The target is an RNA-binding protein from Flavobacteriia.

Target sequence: MSNPKDKYEPKPIKSVLKDIIAQKPLKKGVQQIRICNAWAETMGEHIASYTDEVRFSHNTLYVTLHSAPLKMELSYGLDDLVKRINEHLEGNYVQKIALI

Starting binder sequence: NKKDRRLLRAVKRLLRRMVREGIKLIRSNAGREKAYRVLKAFLRKFVKLLKRAKTKRARKKAFSHLYKAIKRIIKEEDEHIERRRRRKGDRDDD

Backbone model:
Amino acid sequence: MSNPKDKYEPKPIKSVLKDIIAQKPLKKGVQQIRICNAWAETMGEHIASYTDEVRFSHNTLYVTLHSAPLKMELSYGLDDLVKRINEHLEGNYVQKIALI
Amino acid sequence: NKKDRRLLRAVKRLLRRMVREGIKLIRSNAGREKAYRVLKAFLRKFVKLLKRAKTKRARKKAFSHLYKAIKRIIKEEDEHIERRRRRKGDRDDD
Repeated sequence: MSNPKDKYEPKPIKSVLKDIIAQKPLKKGVQQIRICNAWAETMGEHIASYTDEVRFSHNTLYVTLHSAPLKMELSYGLDDLVKRINEHLEGNYVQKIALI
Repeated sequence: NKKDRRLLRAVKRLLRRMVREGIKLIRSNAGREKAYRVLKAFLRKFVKLLKRAKTKRARKKAFSHLYKAIKRIIKEEDEHIERRRRRKGDRDDD
């Protein structure tokens, strides 16, 4: 008689919201924003202050920086940055970072 | 164009479903009514922004507003749940 689908606890609002943004009409657009936001969320406010634009296309994160010294410094560790961003995203979404 | 109209209709359909499900959720959890009203307002704003978006940049901006609103609601719910657990848990929850 007991139905295992019957939950005894109401769903939290965050579960409902996650289900909504995972559906086709919203999924791609929200995920692109989530991936782009991961740059600032991973790198911190200092590096984010030099970031003019972040785009994501074809598994590449394109980051426009207005500091040539910072761009040069970060270019030595791009593979590590990819790993950090994907760890933050809890998935392998980014394959490459391009500093512009 | 056709993809934009299809997206808008799908988003409107999803909003209607959320209204039906949101009423059920409000009945099951005190305090959810405020969060539901805030979410509904942001979804209406998102539909307006998406309808007026003429460029990929404007569309991205609309999704950015939606994402920020959703993250804020989730954060506020997590903080509310944490405060509620502290009040109910006298020493240790059993």

All structures and binding effects described here are computed predictions, not experimental findings.

## Mutant 1

After R32F/Y67H/I73N, the binder showed a large predicted loss in affinity relative to the starting design. Binder Arg32, in helix 2, had rested on target Ile13. In helix 3, Tyr67 had covered target Ile33 and Arg34, and Ile73 had met target Leu17. The mutant could not be placed reliably, so lost nonpolar packing was only a plausible cause.

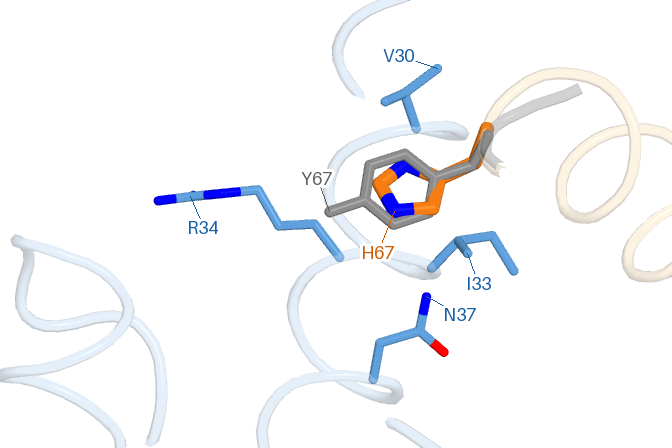
Y67H, with the old side chain in gray, the new in orange, and target Val30, Ile33, Arg34 and Asn37 in blue. In every panel, a dashed line is a polar contact in that particular model; the text counts only contacts that most of the models share.

## Mutant 2

The predicted effect of A10I/F63Q/L66N on binding, again judged against the start, was a large reduction. Binder Ala10, in helix 1, had touched target Pro25. In helix 3, Phe63 had spanned target Leu26, Gly29, Val30 and Ile33, with binder Leu66 also on Leu26. Polar amides probably suited this greasy patch poorly, though no dependable pose emerged.

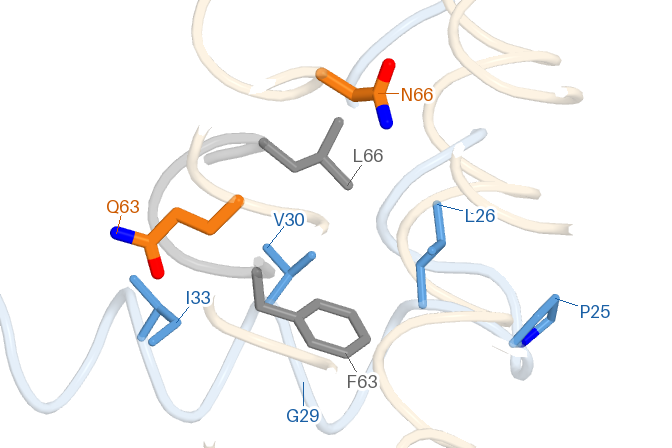
F63Q/L66N overlaid on the earlier pose, near target Leu26, Val30 and Ile33.

## Mutant 3

With L39Y installed, the binder was predicted to be inferior to the start. Its Leu39, in helix 2, had lain against target Leu17. A larger ring with a hydroxyl may not have fitted there, but the mutant's placement was too uncertain to tell.

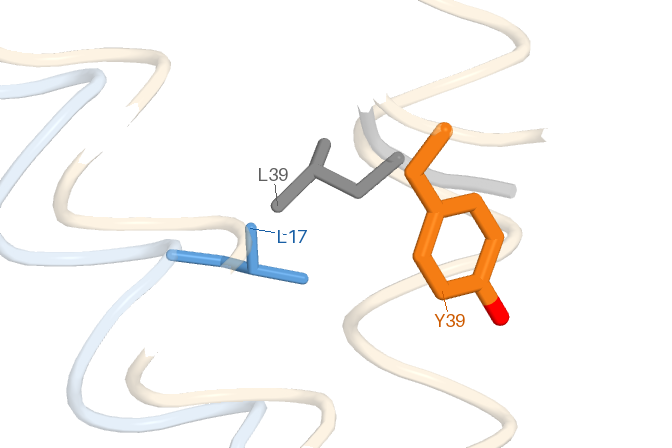
L39Y overlaid on the earlier pose, beside target Leu17.

## Mutant 4

Next came S64L, which greatly improved predicted binding over the start. Both side chains met target Ile33 from helix 3, and leucine presumably made the better hydrophobic partner. The pose also shifted: binder Arg32 left target Ile13 and hydrogen-bonded to Ser15, binder Lys40 reached target Ile20, and binder Glu77 traded target Pro12 for Lys11. Binder Asp78 lost its salt bridge to target Lys14. This mutant became the working design.

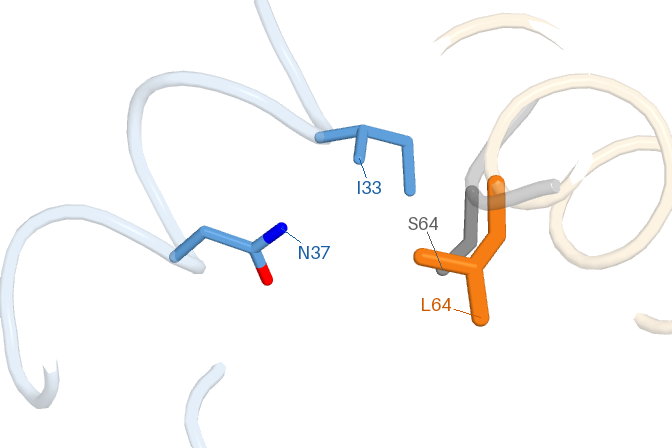
S64L beside target Ile33 and Asn37.

## Mutant 5

When Y36F/F63W/L66F/Y67K was assessed, its modelled binding fell far below the working design's. Binder Tyr36 had covered target Val16 and Ile20, while binder Phe63, Tyr67 and, marginally, Leu66 had lined the target stretch from Leu26 to Asn37. Crowding or loss of the ring at 67 might have been responsible, but there was no trustworthy pose to check.

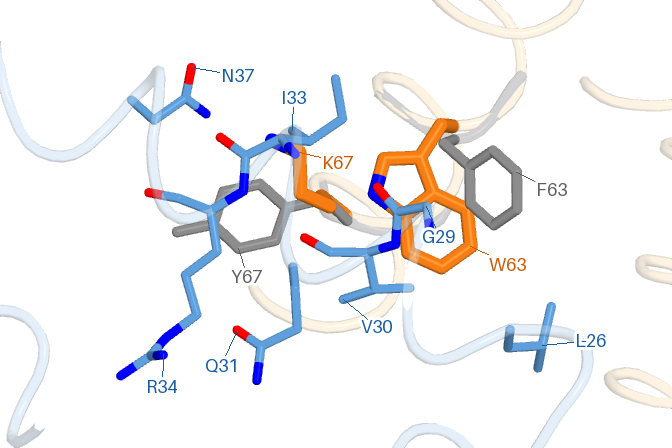
F63W/Y67K overlaid on the earlier pose, near target Leu26, Val30, Ile33 and Arg34.

## Mutant 6

The thing to know about K3R/K60F/L64S is that it strengthened the predicted interaction. In helix 3, Lys60 had contacted only target Ile33, whereas phenylalanine spread across Gln32, Ile33 and Cys36. The binder's restored Ser64 merely grazed target Ile33, and its position 3 made no lasting contact. The new ring probably more than replaced the leucine's packing, although it was never tested alone. All three substitutions were carried forward.

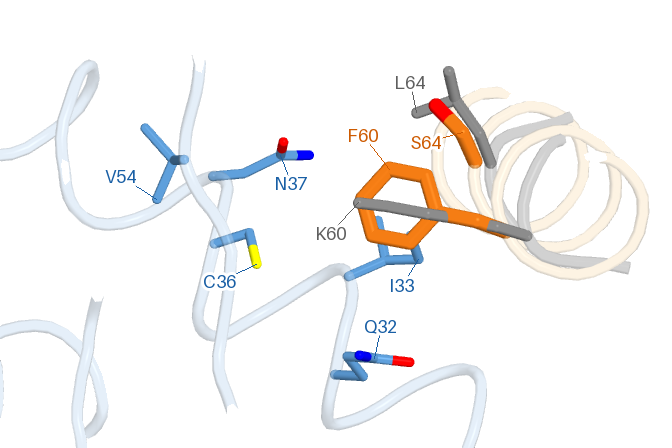
K60F/L64S beside target Gln32, Ile33, Cys36 and Asn37.

## Mutant 7

After D93N, computed affinity dropped far below that of the working design. Neither side chain at this binder loop position held a target contact. Elsewhere, binder Leu39 lost target Val16 and binder Ile81 lost target Lys11, but the contacts offered no clear explanation for so large a drop.

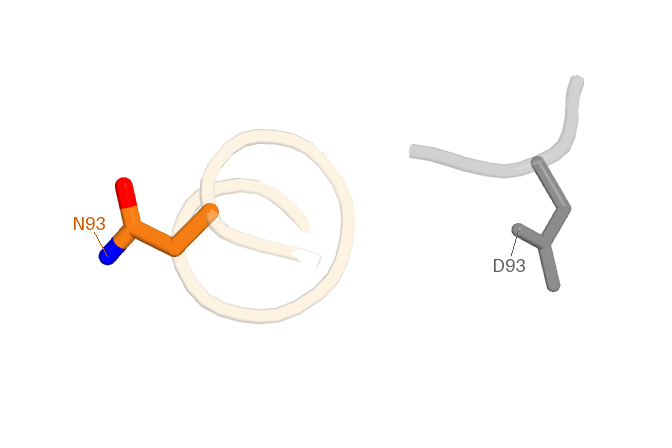
D93N, with the old binder overlaid on the new pose and no target residue near enough to draw.

## Mutant 8

The effect of F63S, judged against the working design, was a reduction in predicted binding. Serine kept target Ile33 but gave up Leu26, Gly29 and Val30. Binder Leu66 picked up target Leu26, apparently without making up for the ring's broad nonpolar surface.

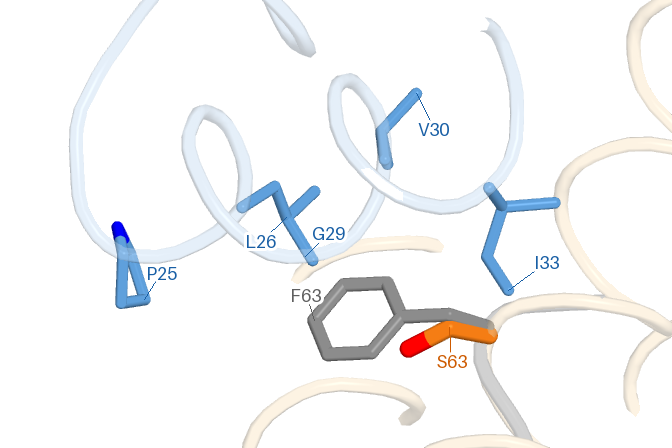
F63S beside target Leu26, Gly29, Val30 and Ile33.

## Mutant 9

With R32W/V47M/R84D installed, predicted binding was about equivalent, and the working design stood. Binder Trp32 kept the hydrogen bond to target Ser15 and contact with Val16, exchanging a salt bridge to Asp19 for packing against Asp6 and Pro12. Binder Met47 met target Pro25 and Leu26 as valine had, while R84D removed a salt bridge to target Glu9. Added packing may have offset the lost charge pairs.

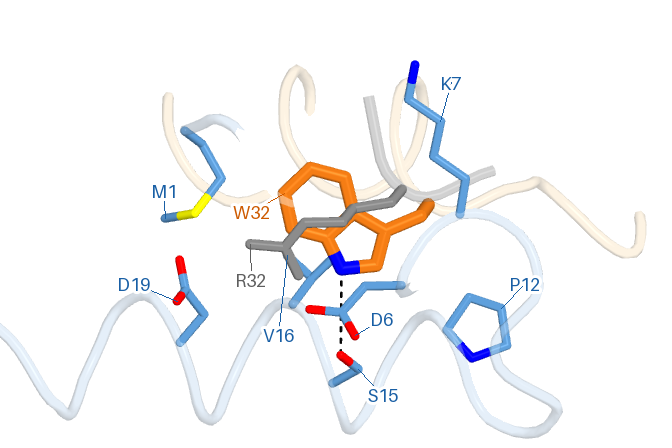
R32W among target Asp6, Pro12, Ser15, Val16 and Asp19.

## Mutant 10

Next came A62M/K71M/K88R/D93N, which improved modelled binding. None of the new side chains, in helix 3 or the terminal loop, engaged the target consistently, and K71M removed a salt bridge to target Glu41. The contacts did not explain the gain. All four entered the working design, including D93N, which had fared so poorly alone.

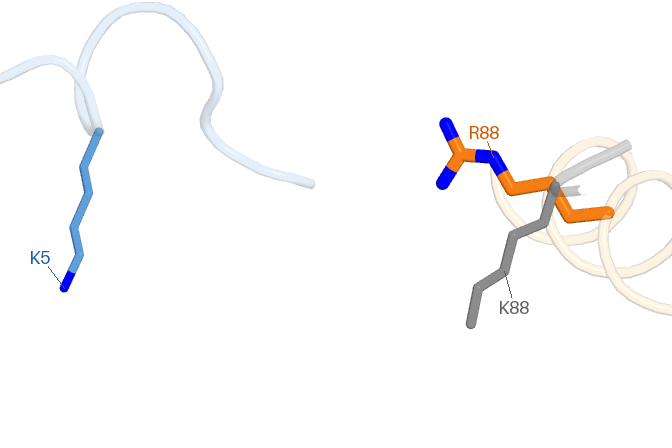
K88R near target Lys5.

## Mutant 11

On assessment, Y36F/F60Q/I81M underperformed the working design in predicted binding. Binder Phe36 retained target Val16 and Ile20, but binder Gln60 only brushed target Gln32 and Ile33 and lost Cys36. Binder Met81 skimmed target Pro10 and Lys11, where isoleucine had packed against the lysine. The result fitted a role for the ring at 60 without isolating it.

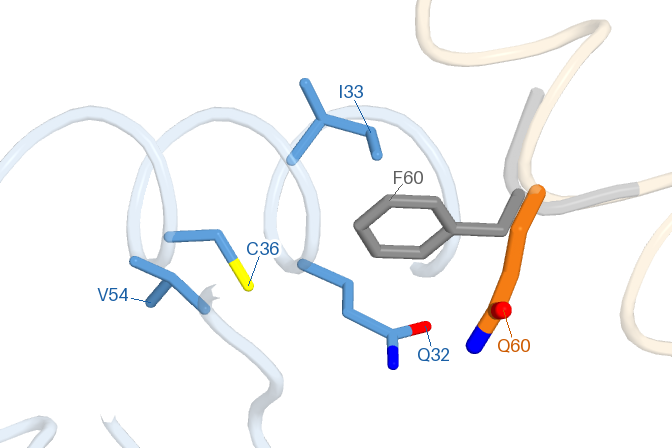
F60Q beside target Gln32, Ile33 and Cys36.

## Mutant 12

The main point about I26E/L43W/E77A is that it greatly weakened the predicted interaction. Binder Glu77 had hydrogen-bonded to the backbone of target Ile13 and Lys14, near the start of a helix, where exposed amides welcome a carboxylate. Alanine lost those bonds, and Glu26 in binder helix 1 scarcely reached target Ile13, which isoleucine had packed against. Binder Trp43, in helix 2, extended from target Ile20 to Pro25 and Leu26, and neighbouring contacts rearranged. The losses around target Ile13 may have outweighed that extra reach, or the bulk itself may have hurt.

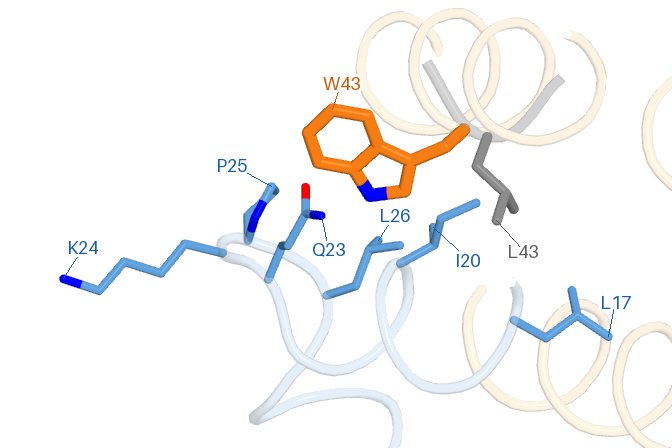
L43W beside target Ile20, Gln23, Pro25 and Leu26.

## Mutant 13

After I74W, predicted affinity was roughly at parity with the working design, which was retained. In helix 3, isoleucine had touched only target Lys14, and tryptophan added Leu17, Lys18 and Ile21. Binder Asp78 gained a salt bridge to target Lys14, but binder Ile70 lost target Leu17, suggesting that the ring partly took over a neighbour's role.

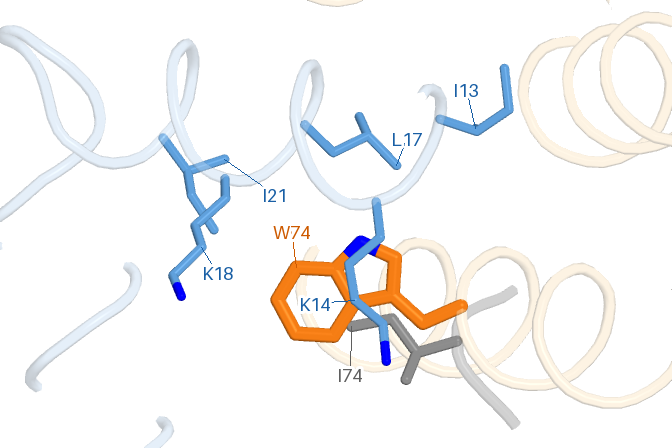
I74W beside target Lys14, Leu17, Lys18 and Ile21.

## Mutant 14

The computed effect of Y36R/F42Y/F63E was a reduction in binding. Binder Arg36 lost target Ile20 while pairing with Asp19, and binder position 42 stayed off the interface. Binder Glu63 lost target Leu26 and Val30, although binder Leu66 picked up the former. A charge probably suited this hydrophobic patch poorly, much as serine had.

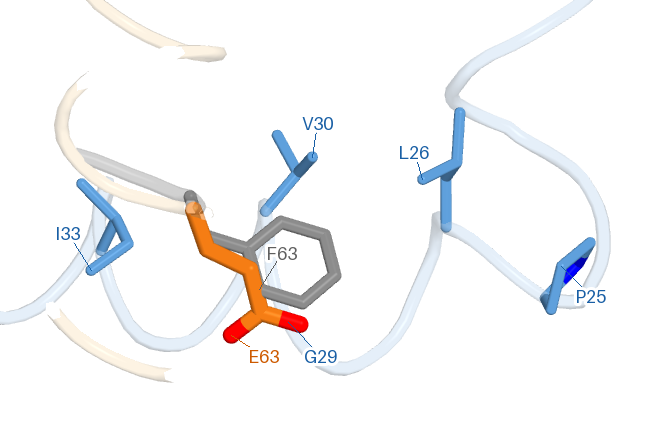
F63E beside target Leu26, Gly29, Val30 and Ile33.

## Mutant 15

With F63W/E77M/D78S/I81R in helix 3, the binder was predicted to be inferior to the working design. Its Trp63 kept phenylalanine's partners, but its Met77 lost the backbone hydrogen bonds to target Ile13 and Lys14. D78S removed a salt bridge to target Lys11, and I81R gave up packing on that lysine. These losses seemed the likelier cause, though tryptophan could not be cleared.

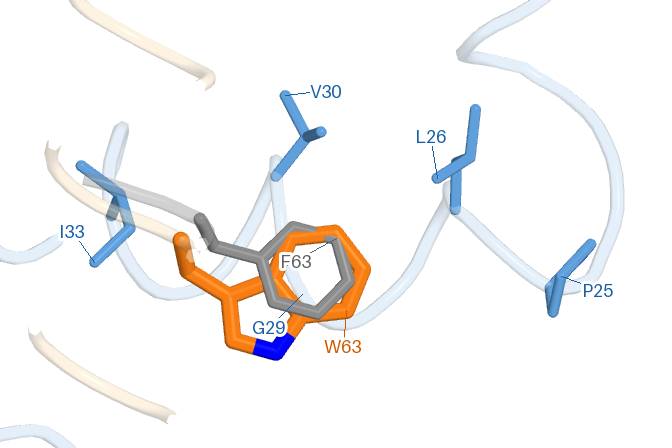
F63W beside target Leu26, Gly29, Val30 and Ile33.

## Mutant 16

Next came Y36W, which left expected binding about the same and was not adopted. From helix 2, tryptophan covered target Val16 and Ile20 just as tyrosine had, suggesting that either aromatic face was enough for these nonpolar side chains.

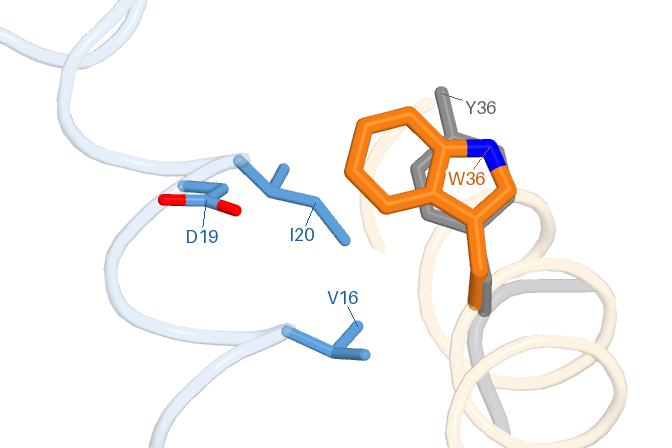
Y36W beside target Val16, Asp19 and Ile20.

## Mutant 17

When Y67Q was assessed, the binder trailed the working design in predicted affinity. In helix 3, tyrosine had lain across target Val30, Ile33 and Arg34, whereas glutamine reached only Ile33. A flexible amide apparently could not replace the broad ring.

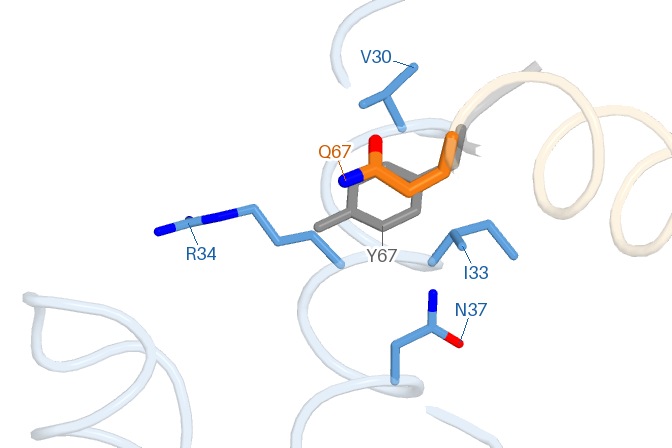
Y67Q beside target Val30, Ile33 and Arg34.

## The overall best design

Mutant 10 was the best overall, with far better predicted binding than the start and a confidently modelled interface. It carried K3R/K60F/A62M/K71M/K88R/D93N, with position 64 back at serine.

Final binder sequence: NKRDRRLLRAVKRLLRRMVREGIKLIRSNAGREKAYRVLKAFLRKFVKLLKRAKTKRARFKMFSHLYKAIMRIIKEEDEHIERRRRRRGDRDND

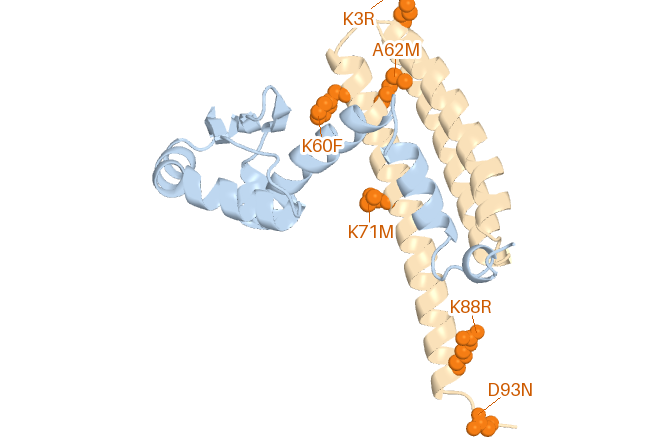
The final complex, with the target in pale blue, the binder in pale orange and side chains that differ from the start as orange spheres.

## What the target wants

The predictions favored broad nonpolar cover of the target helix from Leu26 to Cys36, supplied by binder Phe60, Phe63 and Tyr67. Single substitutions supported the rings at 63 and 67, while the case for Phe60 rested on combined ones. Leucine at binder position 64 helped alongside Lys60 but was never paired with Phe60.

Along target Ile13 to Ile21, the favored design kept aliphatic side chains at binder positions 26, 39, 43, 70 and 73, and an aromatic at 36. Tryptophan at 36 or 74 brought no clear gain. Binder Glu77, bonded to the target backbone, and binder Asp78 and Ile81, against target Lys11, also appeared worth keeping, though none was changed alone.

The predictions argued against small, polar or charged replacements for the helix 3 rings, against tyrosine at binder position 39, and against combinations that removed the carboxylate at 77.